A surface built from helices and loops sets a binder two chemical tasks. Its nonpolar side chains need partners of matching shape, while its polar groups, including exposed loop backbone, need hydrogen bonds to replace the water they lose. The site considered here presents both, and belongs to a lipoprotein from Sinomonas atrocyanea, possibly a single domain of it.

Target sequence: MLVPALLTAAALGLSGCSAQLSTKDSCAQYQSIEKNVSTLGGTPSSSQVSGVASQMGTLAQKASDDVKKDIAAIAEGLEGYANGDQSALSTSKVSGAVSHLHTVCSAG

Starting nanobody sequence: QVQLVESGGGLVQAGGSLRLSCAASGSISNILLTGWYRQAPGKERELVAAINSDGKTNYADSVKGRFTISRDNAKNTVYLQMNSLKPEDTAVYYCNFLALSGSSSDGLIPDYWGKGTPVTVSS

Co-folded model of the target and the binder:
């Protein structure tokens, strides 16, 4: 009779990662990170920026495909900036990611 | 809404000096990077100078030793002192503030630009 493992493999192969957040929940967590940023000072330190980068990077690992690349690009830019690369946040990749993420999470 | 107001541009002879100023109207929280860009006719916009939240500066090679960026945090103002000006420095100069915002309708990393101030260096 059919092996249960065959059905399990097919389900895993078709669904991808089952631990992934929906786009709605990804946006809610992004917006929570955004809100927490309001508690920073007028000129945030490199370690404060790195903290935001870490939160974004953790979210990117579980975010929906609709926003995952945007969140990852922002996280990479913030970390590069925190590590002394002043150009890391001034790229079209980062600005495009911020704009697209804002559009998706604002439900248009 | 934040608006950036540039001043100090104009016409100057080669070898002369200008000091550009850029002030933000309203409050900008969590300023990460403030800088000056320029665009000459028919050319791409290029970075001239930037200063980050830690006070570290970055200059285009073409302006090193001639231009100095500085910031007055109490006035939310950035300056560009331009010395030993050359005709090649002729461009529209734009100031830029990059911030980390918790409440911006434009997202986490809003990008503010001035209208530009023309600089003409005659030879």

Residues are numbered sequentially along each chain, without an antibody numbering scheme. All structures and binding changes described here are computed, not observed in an experiment.

The nanobody uses all three CDR loops. CDR1 lies along the target's loop around Gly42 and Pro44, CDR2 meets its Ser46, Tyr81 and Gln86, and CDR3 reaches helical residues such as Tyr30, Leu78 and Val98. Each candidate carries one or two substitutions in the nanobody and is compared with the parent, the best design so far.

I109Y, in CDR3, is predicted to be very harmful. The parent's Ile109 rests against the target's Leu78 and Val98, whereas the tyrosine candidate has no reliably placed complex. A broad ring with a polar hydroxyl may be a poor fit among these aliphatic side chains.

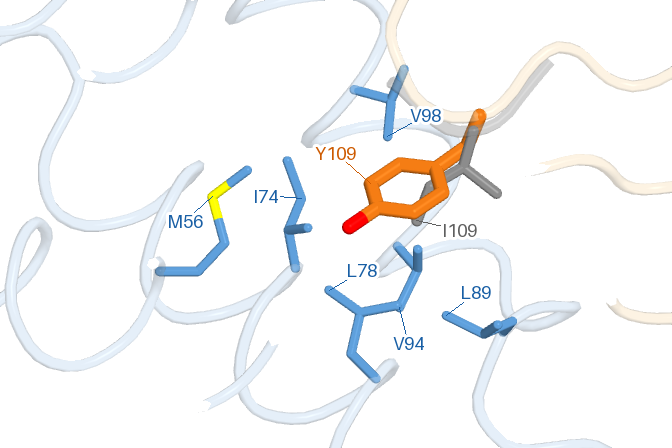
I109Y near the target's Leu78 and Val98, with the old side chain in gray, the new one in orange and target residues in blue. Throughout, dashed lines are the polar contacts of just the one model drawn; the discussion ignores those that don't recur across predictions.

I109A also ranks far worse, and again the binding arrangement is uncertain. Alanine stays nonpolar, but its methyl group probably cannot reach the target's Leu78 and Val98 as isoleucine does.

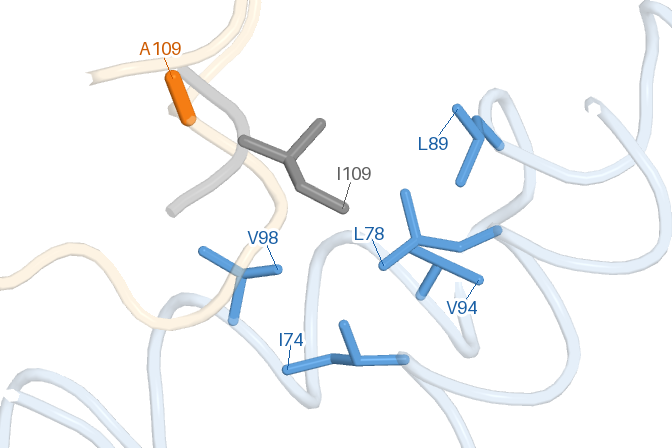
I109A, laid onto the parent's pose, near the target's Leu78, Val94 and Val98.

L108P comes out far behind in the prediction, with no dependable model of the complex. In the parent, Leu108 of CDR3 lies against the target's Tyr30, Glu34, Val37 and Met56, and its backbone hydrogen-bonds to Tyr30 and Glu34. Proline has less reach, lacks an amide hydrogen and restricts the loop, so both kinds of contact could suffer.

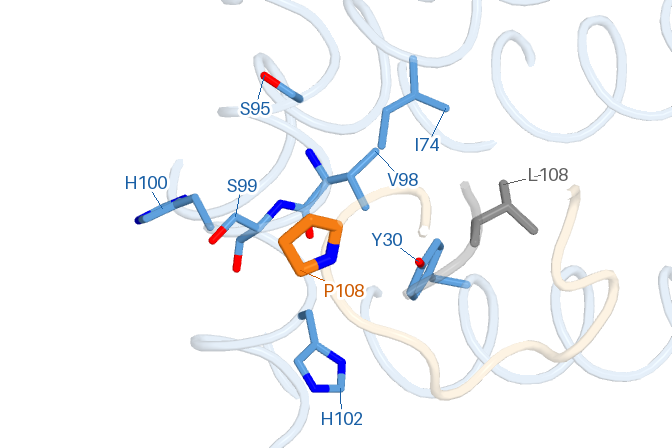
L108P, laid onto the parent's pose, with the target's Tyr30, Val98 and His102.

N30P in CDR1, together with L100A in CDR3, is predicted to impair binding severely. The parent's Asn30 hydrogen-bonds to the backbone of the target's Val37 and Gly42 and touches Pro44, while Leu100 covers Val37. Proline removes the side-chain amide and alanine trims the nonpolar cover, but the candidate cannot be positioned with confidence and neither substitution can be blamed alone.

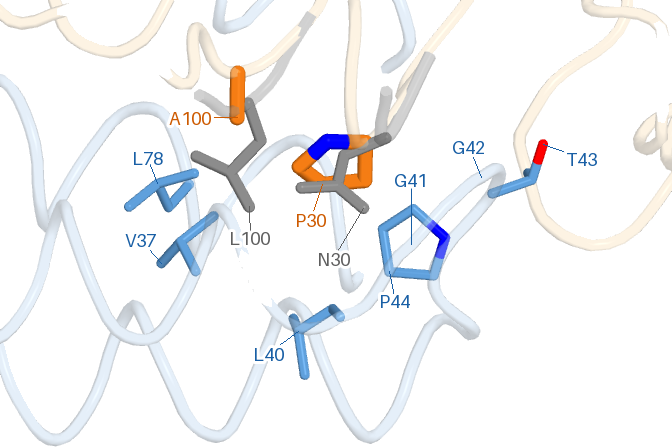
N30P and L100A beside the target's Val37, Gly42 and Pro44.

The CDR1 pair S29T and L32N is computed to be strongly unfavorable and leaves the pose unresolved. Ser29 only grazes the target's Gly42, whereas Leu32 sits against Pro44 and Tyr81 and hydrogen-bonds to Tyr81 through its backbone. Putting a polar amide against those rings is the likelier problem, although the pair does not isolate it.

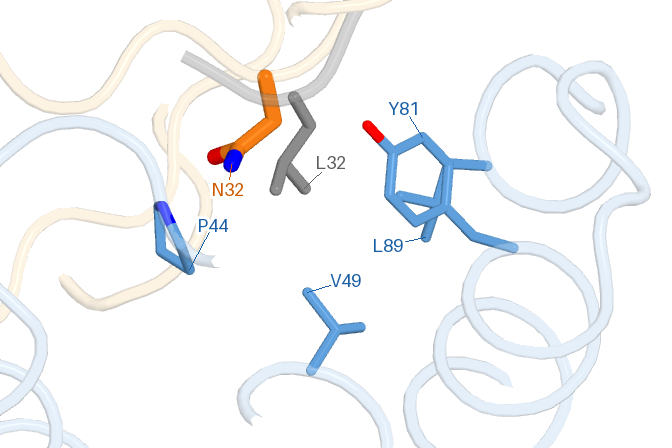
L32N with the target's Pro44, Val49 and Tyr81.

With S53L, in CDR2, the candidate ranks much worse and yields no trustworthy pose. Ser53 nestles against the target's Thr43, bonds to the backbone of Pro44, and bonds to Tyr81 through both its side chain and its backbone. Leucine removes the hydroxyl and adds bulk where a small polar group seems to be needed.

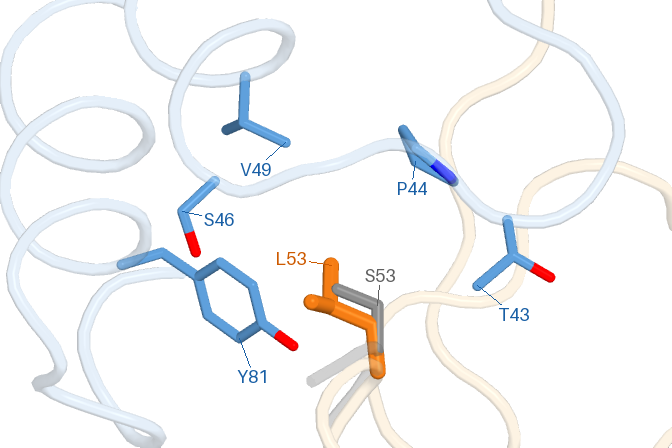
S53L with the target's Thr43, Pro44 and Tyr81.

N30F combined with D54E, in CDR2, is predicted to be harmful. Phe30 spreads over the target's Leu40, Gly41, Gly42 and Pro44, but Asn30's hydrogen bonds are gone. The longer Glu54 merely brushes the target's Ser46, to which Asp54 was bonded. The nanobody's Leu32 also loses Pro44, and its Ser53 loses Thr43. Wider nonpolar contact apparently fails to repay these losses, whichever substitution matters more.

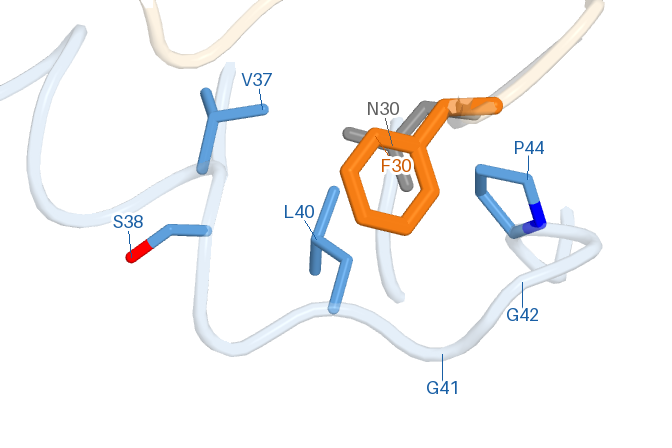
N30F along the target's Leu40, Gly41, Gly42 and Pro44.

L98P, at the base of CDR3, comes out behind in the prediction. Leu98 leans on the target's Leu89, while proline makes only glancing contact with Leu89 and Ser90. The nanobody's Asn96 gains a hydrogen bond to Ser90, but this seems not to offset the lost nonpolar contact or the constraint on the backbone.

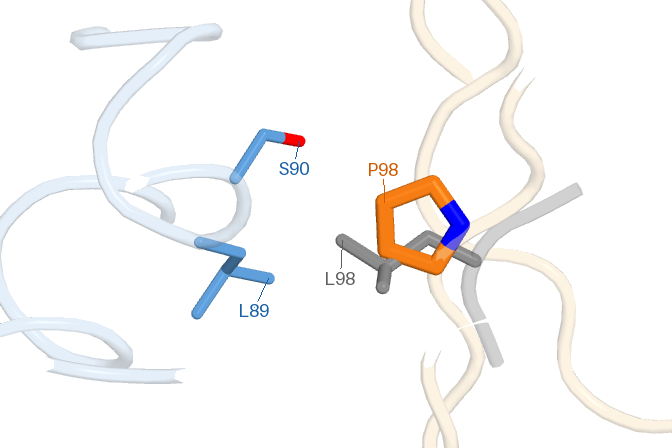
L98P beside the target's Leu89 and Ser90.

N52T, in CDR2, is predicted to impair binding greatly. Asn52 contacts the target's Tyr81 and Gln86, but threonine keeps only Gln86, and the neighboring Ser53 loses the target's Thr43. A side chain that branches close to the backbone may fit this spot less well than asparagine's flat end group.

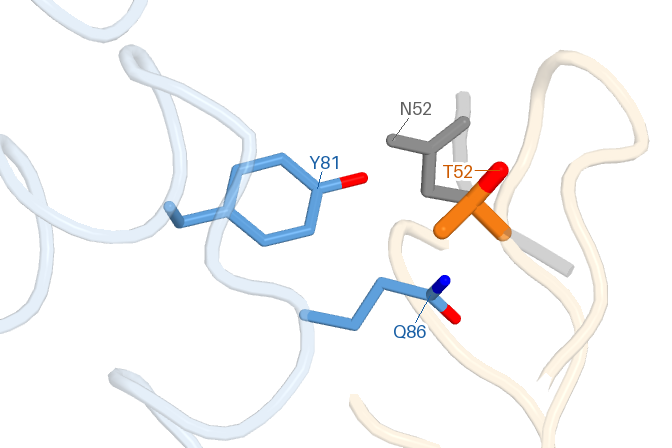
N52T with the target's Tyr81 and Gln86.

I109W ranks far worse, with no convincing placement on the target. Tryptophan is hydrophobic but much larger than the isoleucine that meets the target's Leu78 and Val98. Taken with tyrosine and alanine, it suggests that this position depends on size and shape as well as nonpolar character.

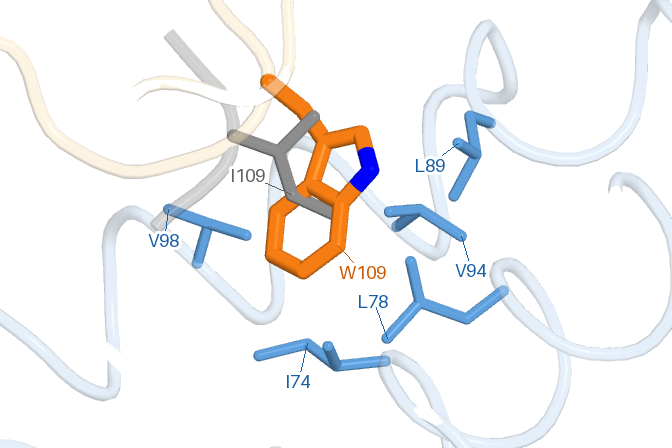
I109W among the target's Ile74, Leu78, Val94 and Val98.

L108N is computed to be unfavorable. The nanobody adopts a different pose, in which Asn108 hydrogen-bonds to the target's Gln55 and leucine's contacts with Tyr30, Glu34, Val37 and Met56 are absent. Asparagine is close to leucine in size, so this result, alongside that for proline, points to a need for an extended nonpolar side chain.

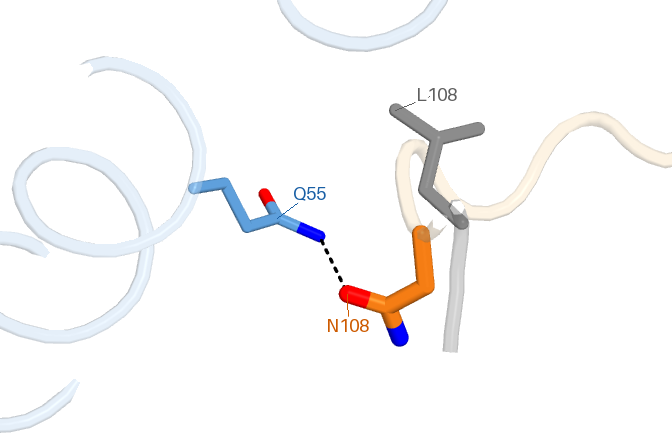
L108N with the target's Gln55, the parent laid onto the candidate's pose.

L98I is predicted to improve binding, and this candidate becomes the parent. Ile98 keeps the contact with the target's Leu89 and adds Ser90, while the nanobody's Leu32 now reaches Leu89 too. Unlike proline, isoleucine preserves an aliphatic arm and a normal backbone, and its different branching may let the nonpolar groups settle more closely.

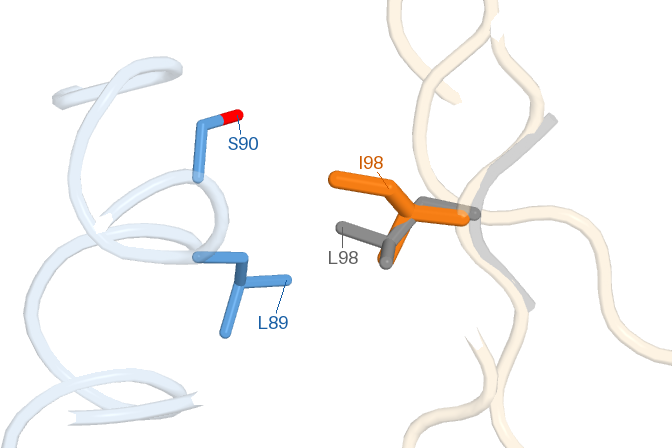
L98I beside the target's Leu89 and Ser90.

On that background, N52D comes out ahead in the prediction and is carried forward. Asp52 retains the contacts with the target's Tyr81 and Gln86 and adds a hydrogen bond to Gln86. Nearby, the nanobody's Lys56 gains a bond to the backbone of the target's Gly84. Aspartate keeps the shape that threonine lacked, and its carboxylate is a good acceptor for a glutamine amide, which plausibly explains the gain.

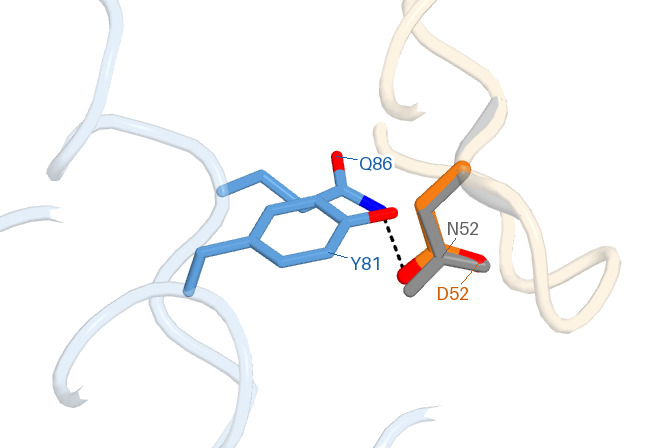
N52D with the target's Tyr81 and Gln86.

A99T with P110V, both in CDR3, is predicted to be helpful, and both substitutions join the parent. Neither position holds a lasting contact with the target before or after. Elsewhere, the nanobody's Asp54 settles against the target's Ser46, while Ile98 loses Ser90. These shifts do not clearly explain the gain. An effect on loop shape is possible, but it cannot be assigned to either substitution.

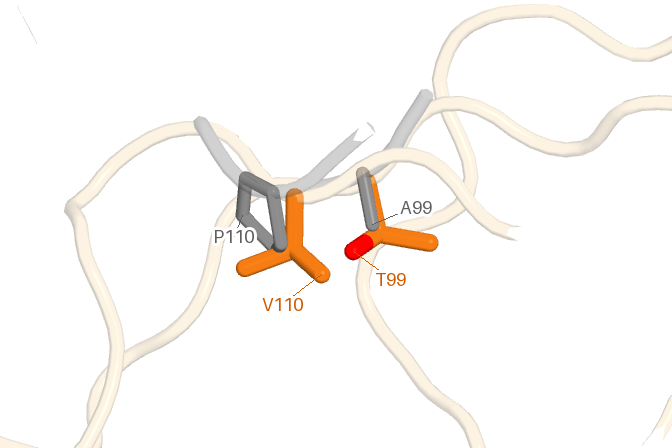
A99T and P110V, with no target residue near enough to be drawn.

K56R, in CDR2, is predicted to be harmless but no improvement, so the parent keeps lysine. Both residues hydrogen-bond to the target's Gln86 through their backbone, an interaction that requires no particular side chain.

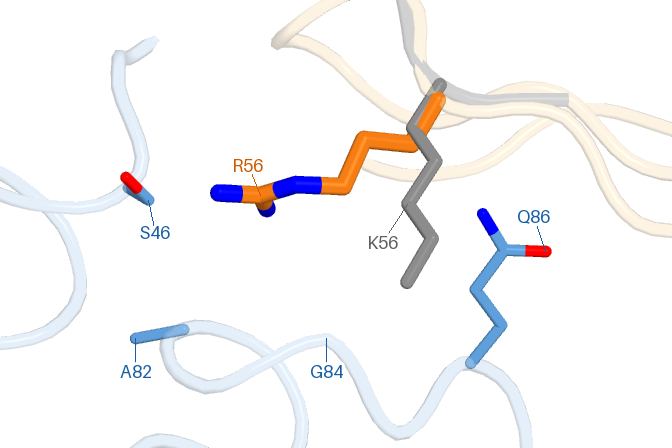
K56R near the target's Gly84 and Gln86.

L100I with I109K comes out far behind in the prediction. Ile100 extends from the target's Val37 to Leu40 and Pro44, and the nanobody's Leu32 gains Val49. However, Lys109 finds no stable partner in place of the target's Leu78 and Val98. The nanobody's Leu108 also lets go of the target's Tyr30, bonding to Glu34 instead, and Asp54 no longer rests against Ser46. A charge at this nonpolar site is the likely cause, given the other results at position 109, but L100I is not tested alone.

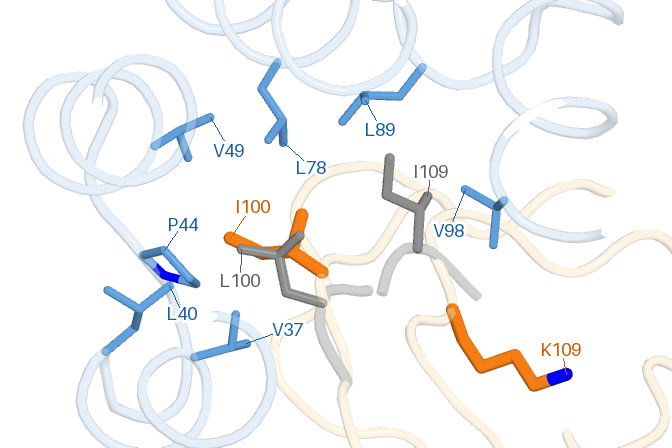
L100I and I109K with the target's Val37, Leu40, Pro44, Leu78 and Val98.

K56N ranks about level with the parent and is not adopted. The backbone bond to the target's Gln86 survives in a shorter, uncharged residue, suggesting that neither length nor positive charge matters much here.

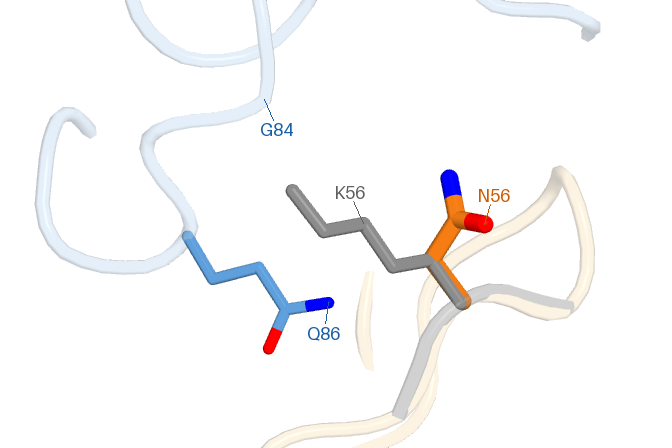
K56N near the target's Gly84 and Gln86.

S101T, in CDR3, is computed to be unfavorable, leaving the parent in place. Ser101 skims the target's Glu34 and Val37, and threonine skims only Val37. The nanobody's Ser105 and Leu108 gain backbone hydrogen bonds to the target's His102 and Glu34, respectively, while Asp54 loses its close packing with Ser46. These mixed changes offer no clear explanation, and show that added hydrogen bonds need not mean better predicted binding.

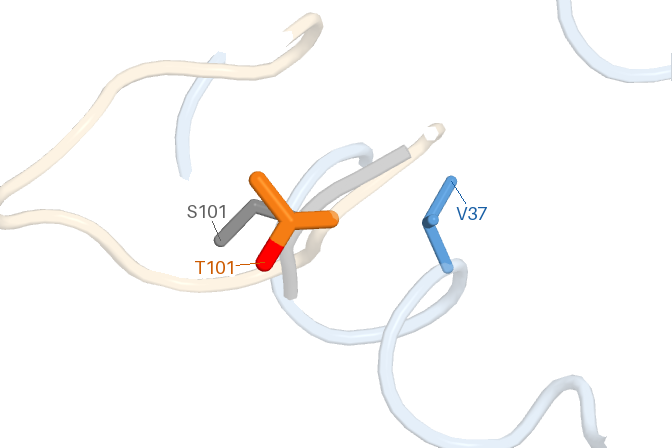
S101T beside the target's Val37.

The best design overall carries N52D, L98I, A99T and P110V. It ranks far better than the starting nanobody, and its interface is predicted with confidence.

Final sequence: QVQLVESGGGLVQAGGSLRLSCAASGSISNILLTGWYRQAPGKERELVAAIDSDGKTNYADSVKGRFTISRDNAKNTVYLQMNSLKPEDTAVYYCNFITLSGSSSDGLIVDYWGKGTPVTVSS

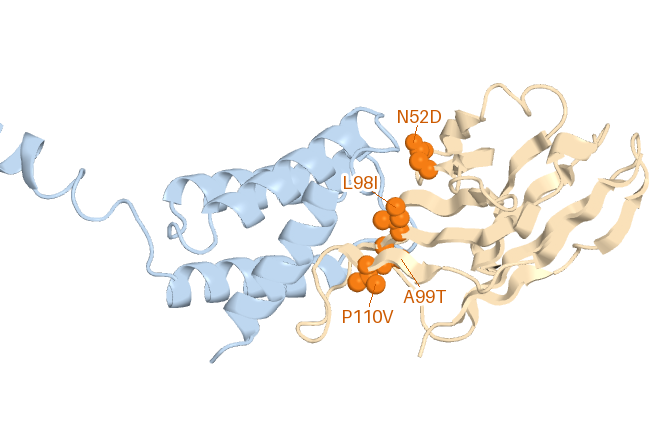
The final complex, with the target in pale blue, the nanobody in pale orange and side chains that differ from the start as orange spheres.

For this target, the predictions favor medium-sized aliphatic side chains in CDR3: Ile109 against the target's Leu78 and Val98, Leu108 against its Tyr30, Glu34, Val37 and Met56, and Ile98 against its Leu89. They also favor compact polar residues in CDR2, with Ser53 bonding to the target's Pro44 and Tyr81 and Asp52 to its Gln86. The nanobody's Asn30, Leu32, Asp54 and Leu100 complete the interface and appear worth keeping, though each was changed only in a pair. Thr99 and Val110 are favored together without steady contact with the target, and position 56, which contributes through its backbone, accepts lysine, arginine or asparagine.

The predictions argue against aromatic, very small and probably charged residues at 109, proline or asparagine at 108, proline at 98, leucine at 53, and threonine at 52 or 101. Where a side chain touches the target, the favored substitutions keep its size and refine its shape or hydrogen bonding.